# A helical minibinder against a CPCC domain protein

The surface covered by the starting binder on the cysteine-rich CPCC domain-containing protein of Halovulum marinum ran across several strands and their neighboring loops. It offered a tyrosine, a tryptophan and a glutamate on the strands, a phenylalanine on a loop, and arginines near the end of the chain.

Target sequence: MEQVPGHAGKLYWKLGERFLCPCCHLPTLTFREGYDCCAVCWWEDDGQDAADAGEVRGGPNHRYSLTRARQNFRDHLDMYDTGQGIRVVREPSPARLSLLAHVRRLVQGEIPVDVGELENVMRACR

Starting design, 71 residues: MEVTEKAAEILEELVEKYGKHREAVLAIIEFEEENPEFAEKYDELLKKSKNQKEAIKKFAEYLREYLKKNR

Binder helix 2 lay against target Y35, W42 and E44. Helix 3 reached target F31 and R123, while the following loop and the start of helix 4 met target G34 and Y35. Nothing was tested at the bench; all structures and effects on binding were model predictions. Each trial edited the best design so far, called the parent.

## The strand face around target Y35 and W42

Trial 1 made the edit Q52H at the start of helix 4. The binder's glutamine had rested against target Y35 and hydrogen-bonded to its backbone, with a further main-chain bond to target G34. The edit was predicted to be strongly deleterious. No reliable binding pose emerged, perhaps because a rigid imidazole could not follow the path of the flexible glutamine.

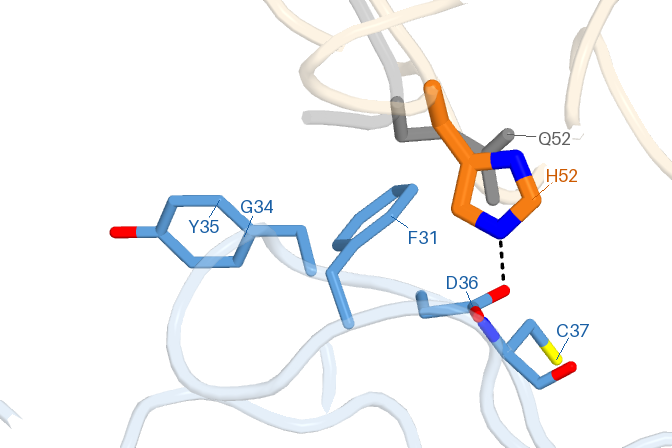
Q52H is shown near target G34, Y35 and D36, with the old side chain in gray, the new one in orange and target residues in blue. Throughout, dashed lines are the polar contacts of just the one model drawn; the description keeps to bonds found in a majority of the models.

Trial 2 introduced L26M in helix 2, where the leucine had touched target W42. This was computed to be unfavorable. The methionine kept W42 and reached target I86 and V88, while binder V25 met W42 and binder R22 gained hydrogen bonds. These added contacts did not explain the result, though ordering a more flexible side chain may have carried a cost.

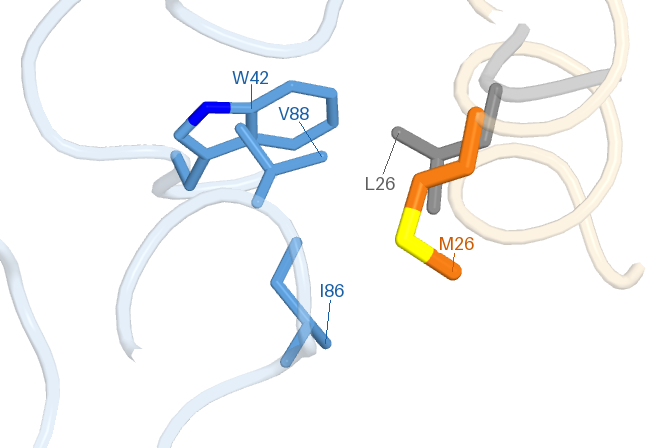
L26M is shown with target W42, I86 and V88.

Trial 3 combined R22Y, E32Y and Q52K. Binder R22 had formed a salt bridge with target E44, hydrogen-bonded to target N61 and the P60 backbone, and lain against target C37, W42 and I86. Binder E32 had no steady partner, and Q52 had held target G34 and Y35. The set was predicted to be highly deleterious. The binder adopted a different pose, with its Y22 against target H25, L26 and V107, its Y32 on target W13, and its K52 without a lasting contact. Losing two polar anchors together probably undermined the original placement.

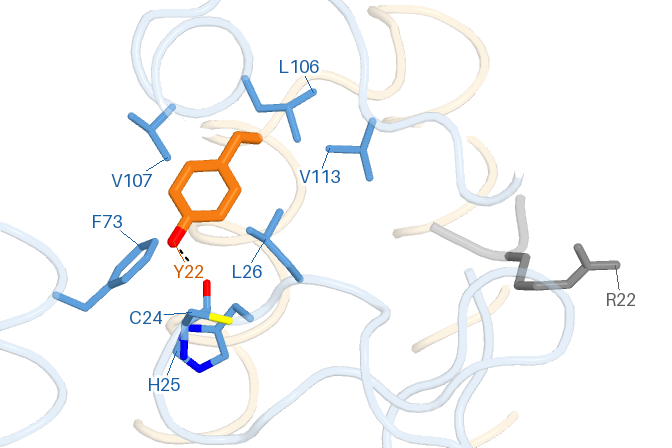
R22Y is shown near target C24, H25, L26 and V107, with the old binder overlaid on the new pose.

## The arginine edge and the site around target E44

In trial 4, E40S and Y42M altered helix 3, where binder E40 had leaned on target R123 and binder Y42 had grazed target R126. The pair was computed to be very unfavorable, and the binder could not be placed with confidence. Removing an acid beside the target's arginines may have mattered, but the edits were not separated.

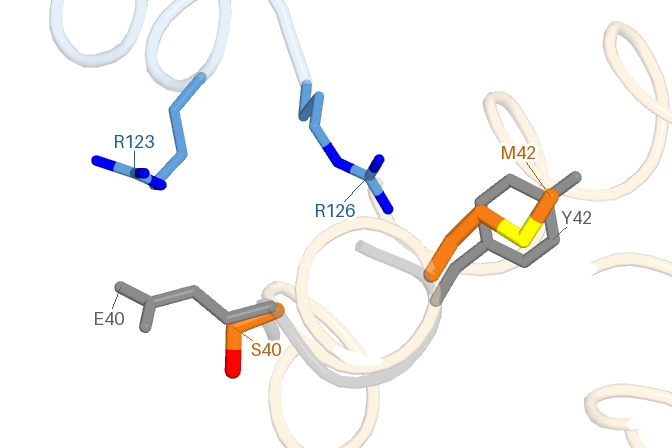
E40S and Y42M are shown by target R123 and R126, with the variant overlaid on the parent's pose.

Trial 5 changed the helix 2 arginine alone, with R22P replacing the partner of target E44, P60 and N61. The prediction was strongly deleterious, with no dependable complex. Proline could supply neither the charge nor the hydrogen-bond donors of arginine, and it may also have distorted the helix.

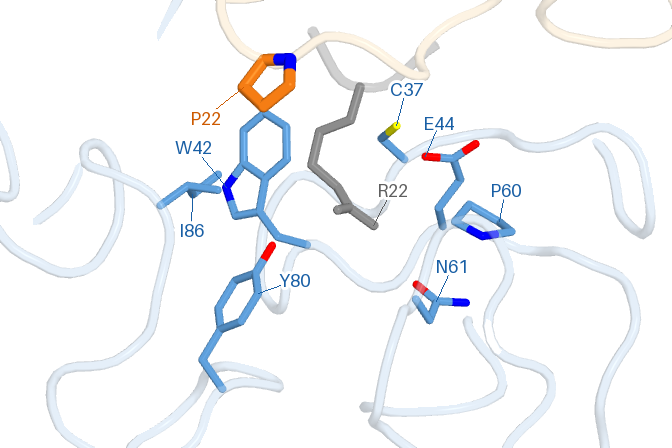
R22P is shown on the parent's pose among target W42, E44, P60 and N61.

Trial 6 tried R22F, putting an aromatic ring where the arginine had lain along target C37, W42 and I86. It was computed to be highly unfavorable and gave no trustworthy pose. Tyrosine, proline and phenylalanine all lacked the guanidinium group, which suggested that this site needed positive charge and hydrogen bonding as well as bulk.

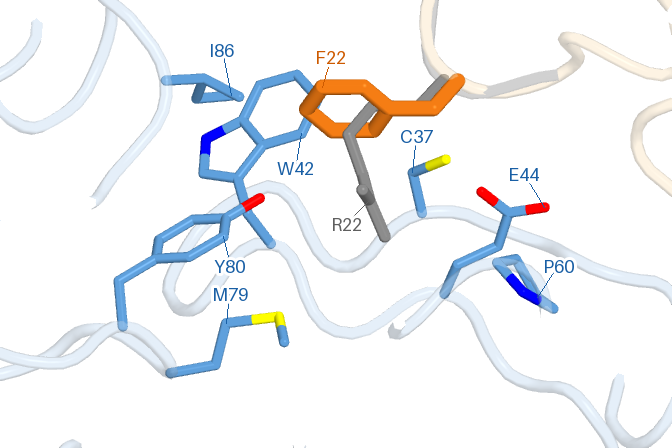
R22F is shown on the parent's pose beside target C37, W42, E44 and I86.

## Target W42 and the stretch from T30 to D36

Trial 7 brought together L26F, I29G and L46S. These binder residues had contacted, respectively, target W42, target R126, and target T30 and F31. Together the edits were predicted to be severely deleterious, leaving the binder's position uncertain. Glycine and serine removed nonpolar surface, and phenylalanine may have crowded the tryptophan; any of these could have contributed.

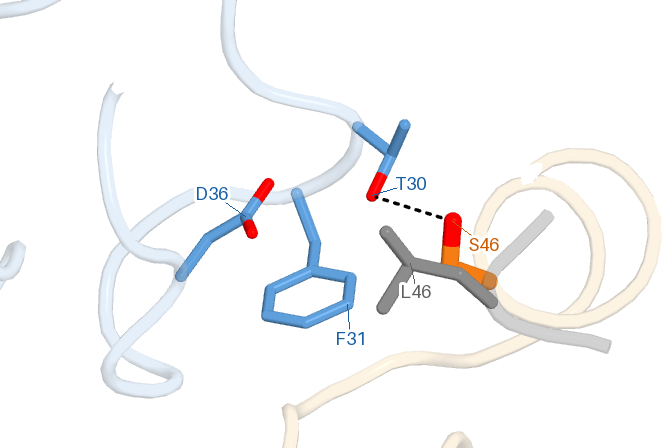
L46S is shown with target T30, F31 and D36.

Trial 8 placed S49F in the loop after helix 3, where the serine had only brushed target F31. The computed effect was very unfavorable, and no clear pose was found. So slight a contact did not account for this, although the loop may have needed a small residue to keep its shape.

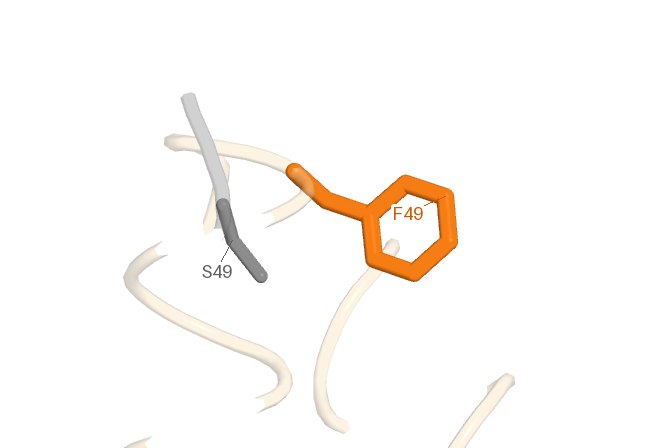
S49F is shown, with no target residue near enough to draw.

Trial 9 made Q52M, replacing the glutamine that had touched target Y35 and bonded to the backbone of target G34 and Y35. The edit was predicted to be beneficial and entered the parent. Methionine gave up the hydrogen bond to Y35, kept the main-chain bond to G34, and lay against both Y35 and target D36. Binder V25 also met target W42, and binder R22 bonded to that tryptophan's backbone. Set beside the histidine result, this suggested that a flexible, unbranched, uncharged side chain mattered more here than side-chain hydrogen bonding.

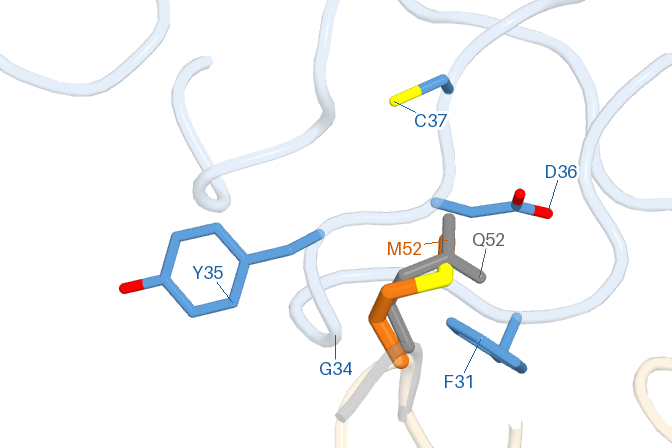
Q52M is shown with target F31, G34, Y35 and D36.

Trial 10 paired L46F with N51Y. The binder's leucine had sat against target T30 and F31, and its asparagine against target G34. The combination was computed to be strongly unfavorable, with no reliable docking. Two aromatic rings may have been too much where the binder ran close to the target loop, though neither was tried alone.

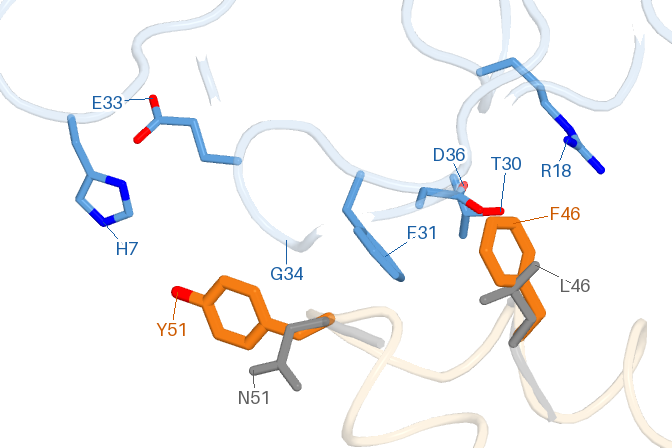
L46F and N51Y are shown on the parent's pose near target T30, F31 and G34.

## From target W42 to the arginines

Trial 11 introduced I29M in helix 2, where the isoleucine had contacted target R126. It was computed to be favorable and was carried forward. The methionine lay against target W42 instead; binder M52 gained target F31, and binder Y42 lost its touch on R126. The longer, unbranched side chain probably reached the indole ring, a better nonpolar partner than an arginine at the chain's end.

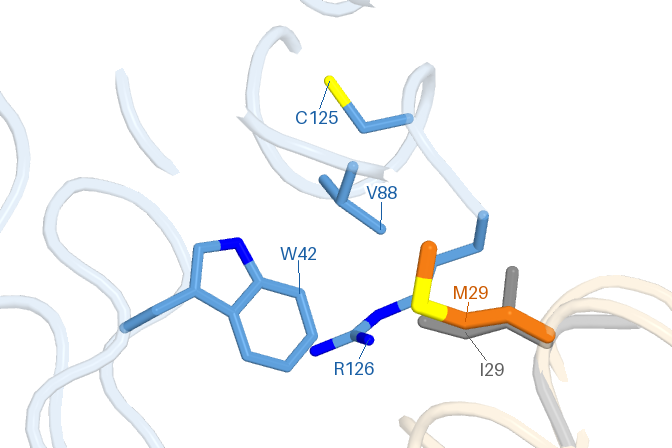
I29M is shown with target W42, V88, C125 and R126.

In trial 12, D43G removed the helix 3 aspartate that had formed a salt bridge with target R18. This was predicted to be highly deleterious, and the complex was no longer well defined. Lost charge pairing and glycine's tendency to loosen a helix were both plausible causes.

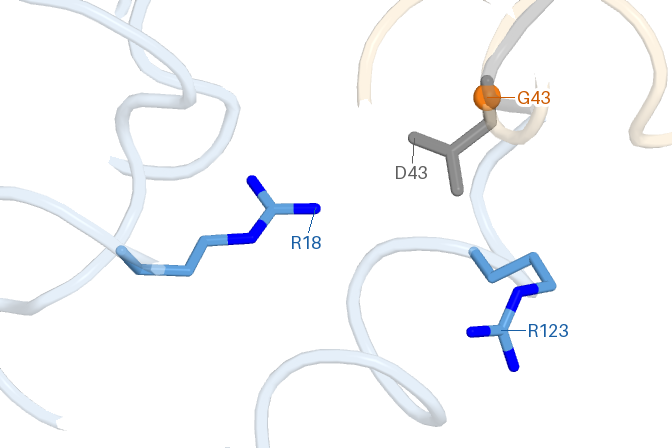
D43G is shown on the parent's pose with target R18 and R123.

Trial 13 made E32D, shortening a helix 2 acid that had no steady target contact. The edit was computed to be unfavorable. Binder D32 and A39 now touched target R126 and binder M29 reached target V88, but binder L26 lost target I86. That exchange of contacts, or aspartate's lower helix propensity, may have been responsible.

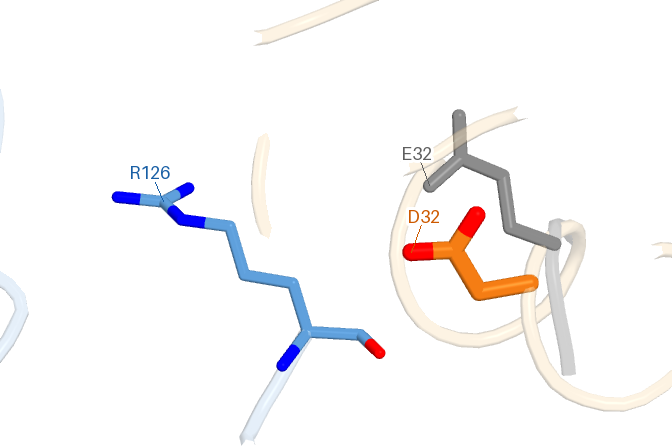
E32D is shown beside target R126.

Trial 14 combined K6E in helix 1 with A39I in helix 3; neither old residue had consistently touched the target. The pair was predicted to be beneficial, and both edits joined the parent. Binder I39 settled against target R123 and R126, with a backbone hydrogen bond to R126, and binder E32 gained a salt bridge to the same arginine. Binder K47 no longer sat near the like charge of R123, while binder E40 lost its packing on R123 and binder D43 its bridge to target R18. Isoleucine plausibly suited the arginines' aliphatic stems. Binder E6 made no steady contact, but its contribution could not be excluded.

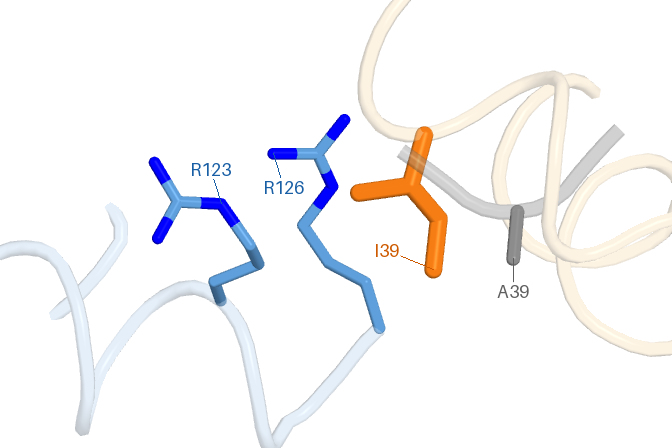
A39I is shown with target R123 and R126.

Trial 15 tested E40F, at a glutamate that by then only skimmed target R123. The prediction was severely deleterious, without a credible pose. Both variants lacking this acid had fared similarly, so its charge may have complemented the basic patch even with little direct contact.

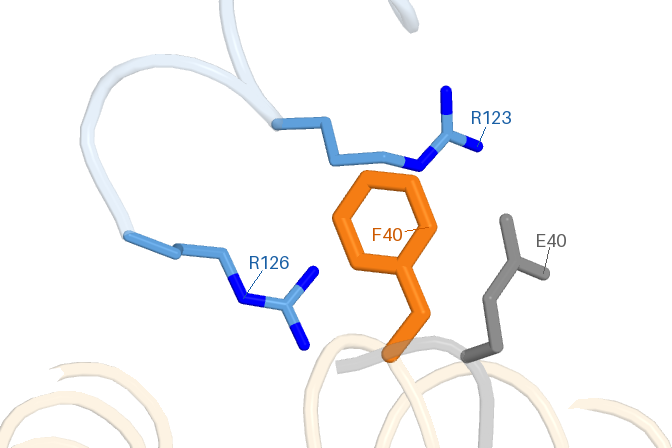
E40F is shown on the parent's pose near target R123 and R126.

## The supporting helices and the interface rim

Trial 16 made F38L in helix 3 and E61K in helix 4, at positions without lasting target contacts. The effect was predicted to be about neutral, and the parent was retained. Neither new residue engaged the target, consistent with an interface left largely undisturbed.

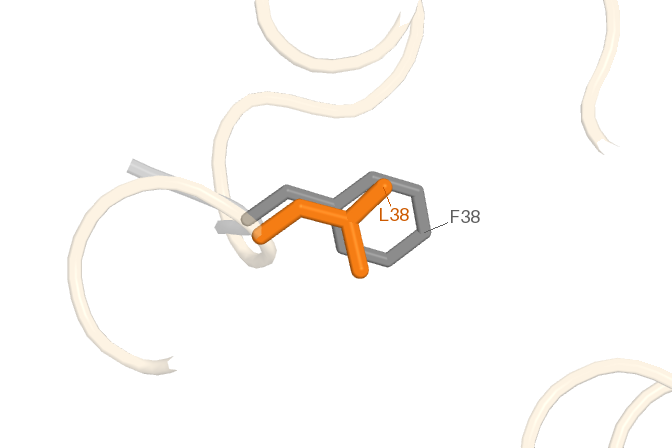
F38L is shown, with no target residue within drawing range.

Trial 17 applied M29I and I39A, replacing the methionine on target W42 and the isoleucine on target R123 and R126. This double reversion was computed to be very unfavorable and yielded no secure placement. Lost packing at both sites was a likely factor but not a full explanation, since earlier parents had docked with I29 and A39. Those parents had not carried K6E.

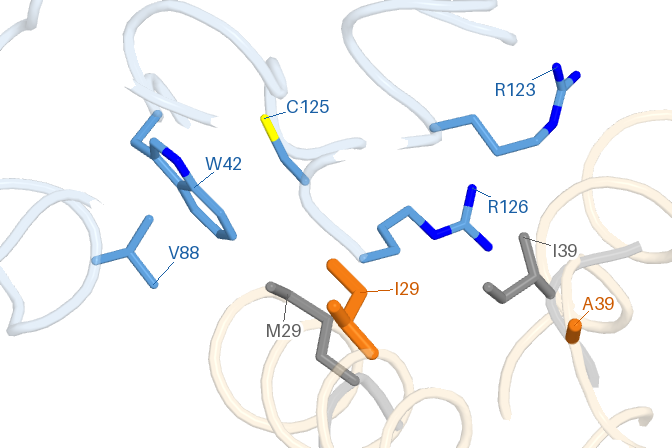
M29I and I39A are shown on the parent's pose with target W42, V88, R123 and R126.

Trial 18 grouped A7S and I10L in helix 1 with A27L in helix 2, none at a position in steady contact with the target. The set was predicted to be beneficial and became the parent. The new residues also stayed off the target, and binder R22 lost its contact with target I86, so the interface offered no explanation. Better packing among the binder's own helices was one possibility.

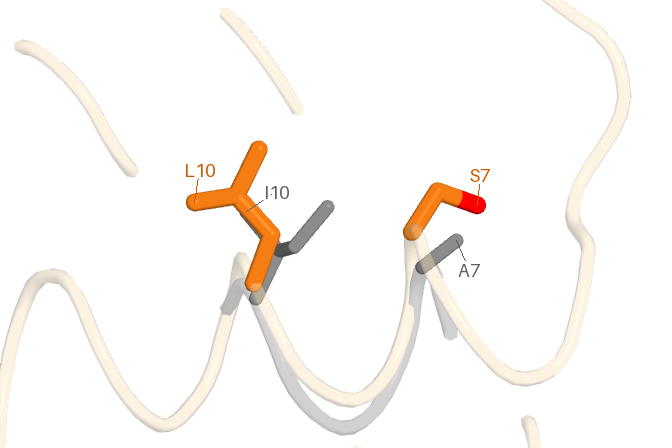
A7S and I10L are shown, with no target residue close enough to include.

Trial 19 combined E32F, S49A and K50M. Binder E32 had formed a salt bridge with target R126, and the two loop residues had lightly touched target F31. The edits were computed to be strongly unfavorable, and no convincing pose remained. Losing the salt bridge or disturbing the loop could each have contributed.

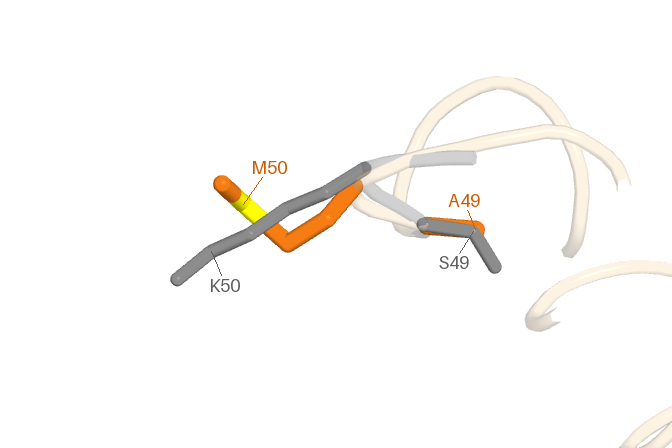
K50M and S49A are shown on the parent's pose, with no target residue near enough to draw.

## The interface as a whole

The best design came from trial 18 and carried K6E, A7S, I10L, A27L, I29M, A39I and Q52M. Relative to the start, these edits together were predicted to be strongly beneficial, and the interface was modelled with confidence.

Final design: MEVTEESAELLEELVEKYGKHREAVLLIMEFEEENPEFIEKYDELLKKSKNMKEAIKKFAEYLREYLKKNR

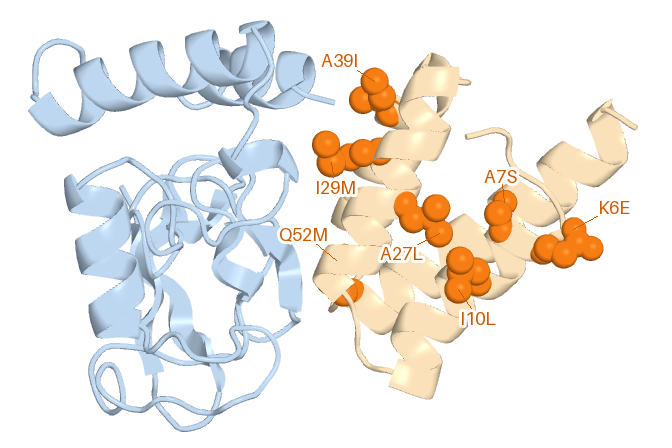
The final complex is shown with the target in pale blue, the binder in pale orange and side chains that differ from the start as orange spheres.

The predictions favored an arginine at binder position 22, paired with target E44 and hydrogen-bonded to target N61, Y80 and the backbone of W42 and P60. Binder H21 supported it by contacting target Y35 and E44. Aliphatic side chains at binder V25, L26 and M29 covered target W42, with leucine preferred to methionine at 26 and methionine to isoleucine at 29. At binder position 52, they favored a flexible methionine along target Y35 and D36, its backbone bonded to target G34, with binder L46 and N51 retained against target F31 and G34.

At target R123 and R126, the favored arrangement was a nonpolar binder I39 flanked by acids: E32 and D43 formed salt bridges there in the final model, with E40 nearby. The predictions argued against replacing binder R22, removing those acids, or putting glycine or proline into the contacting helices. They also disfavored every variant with a new aromatic ring at binder positions 46, 49, 51 or 52, although several of these warnings rested on combined edits.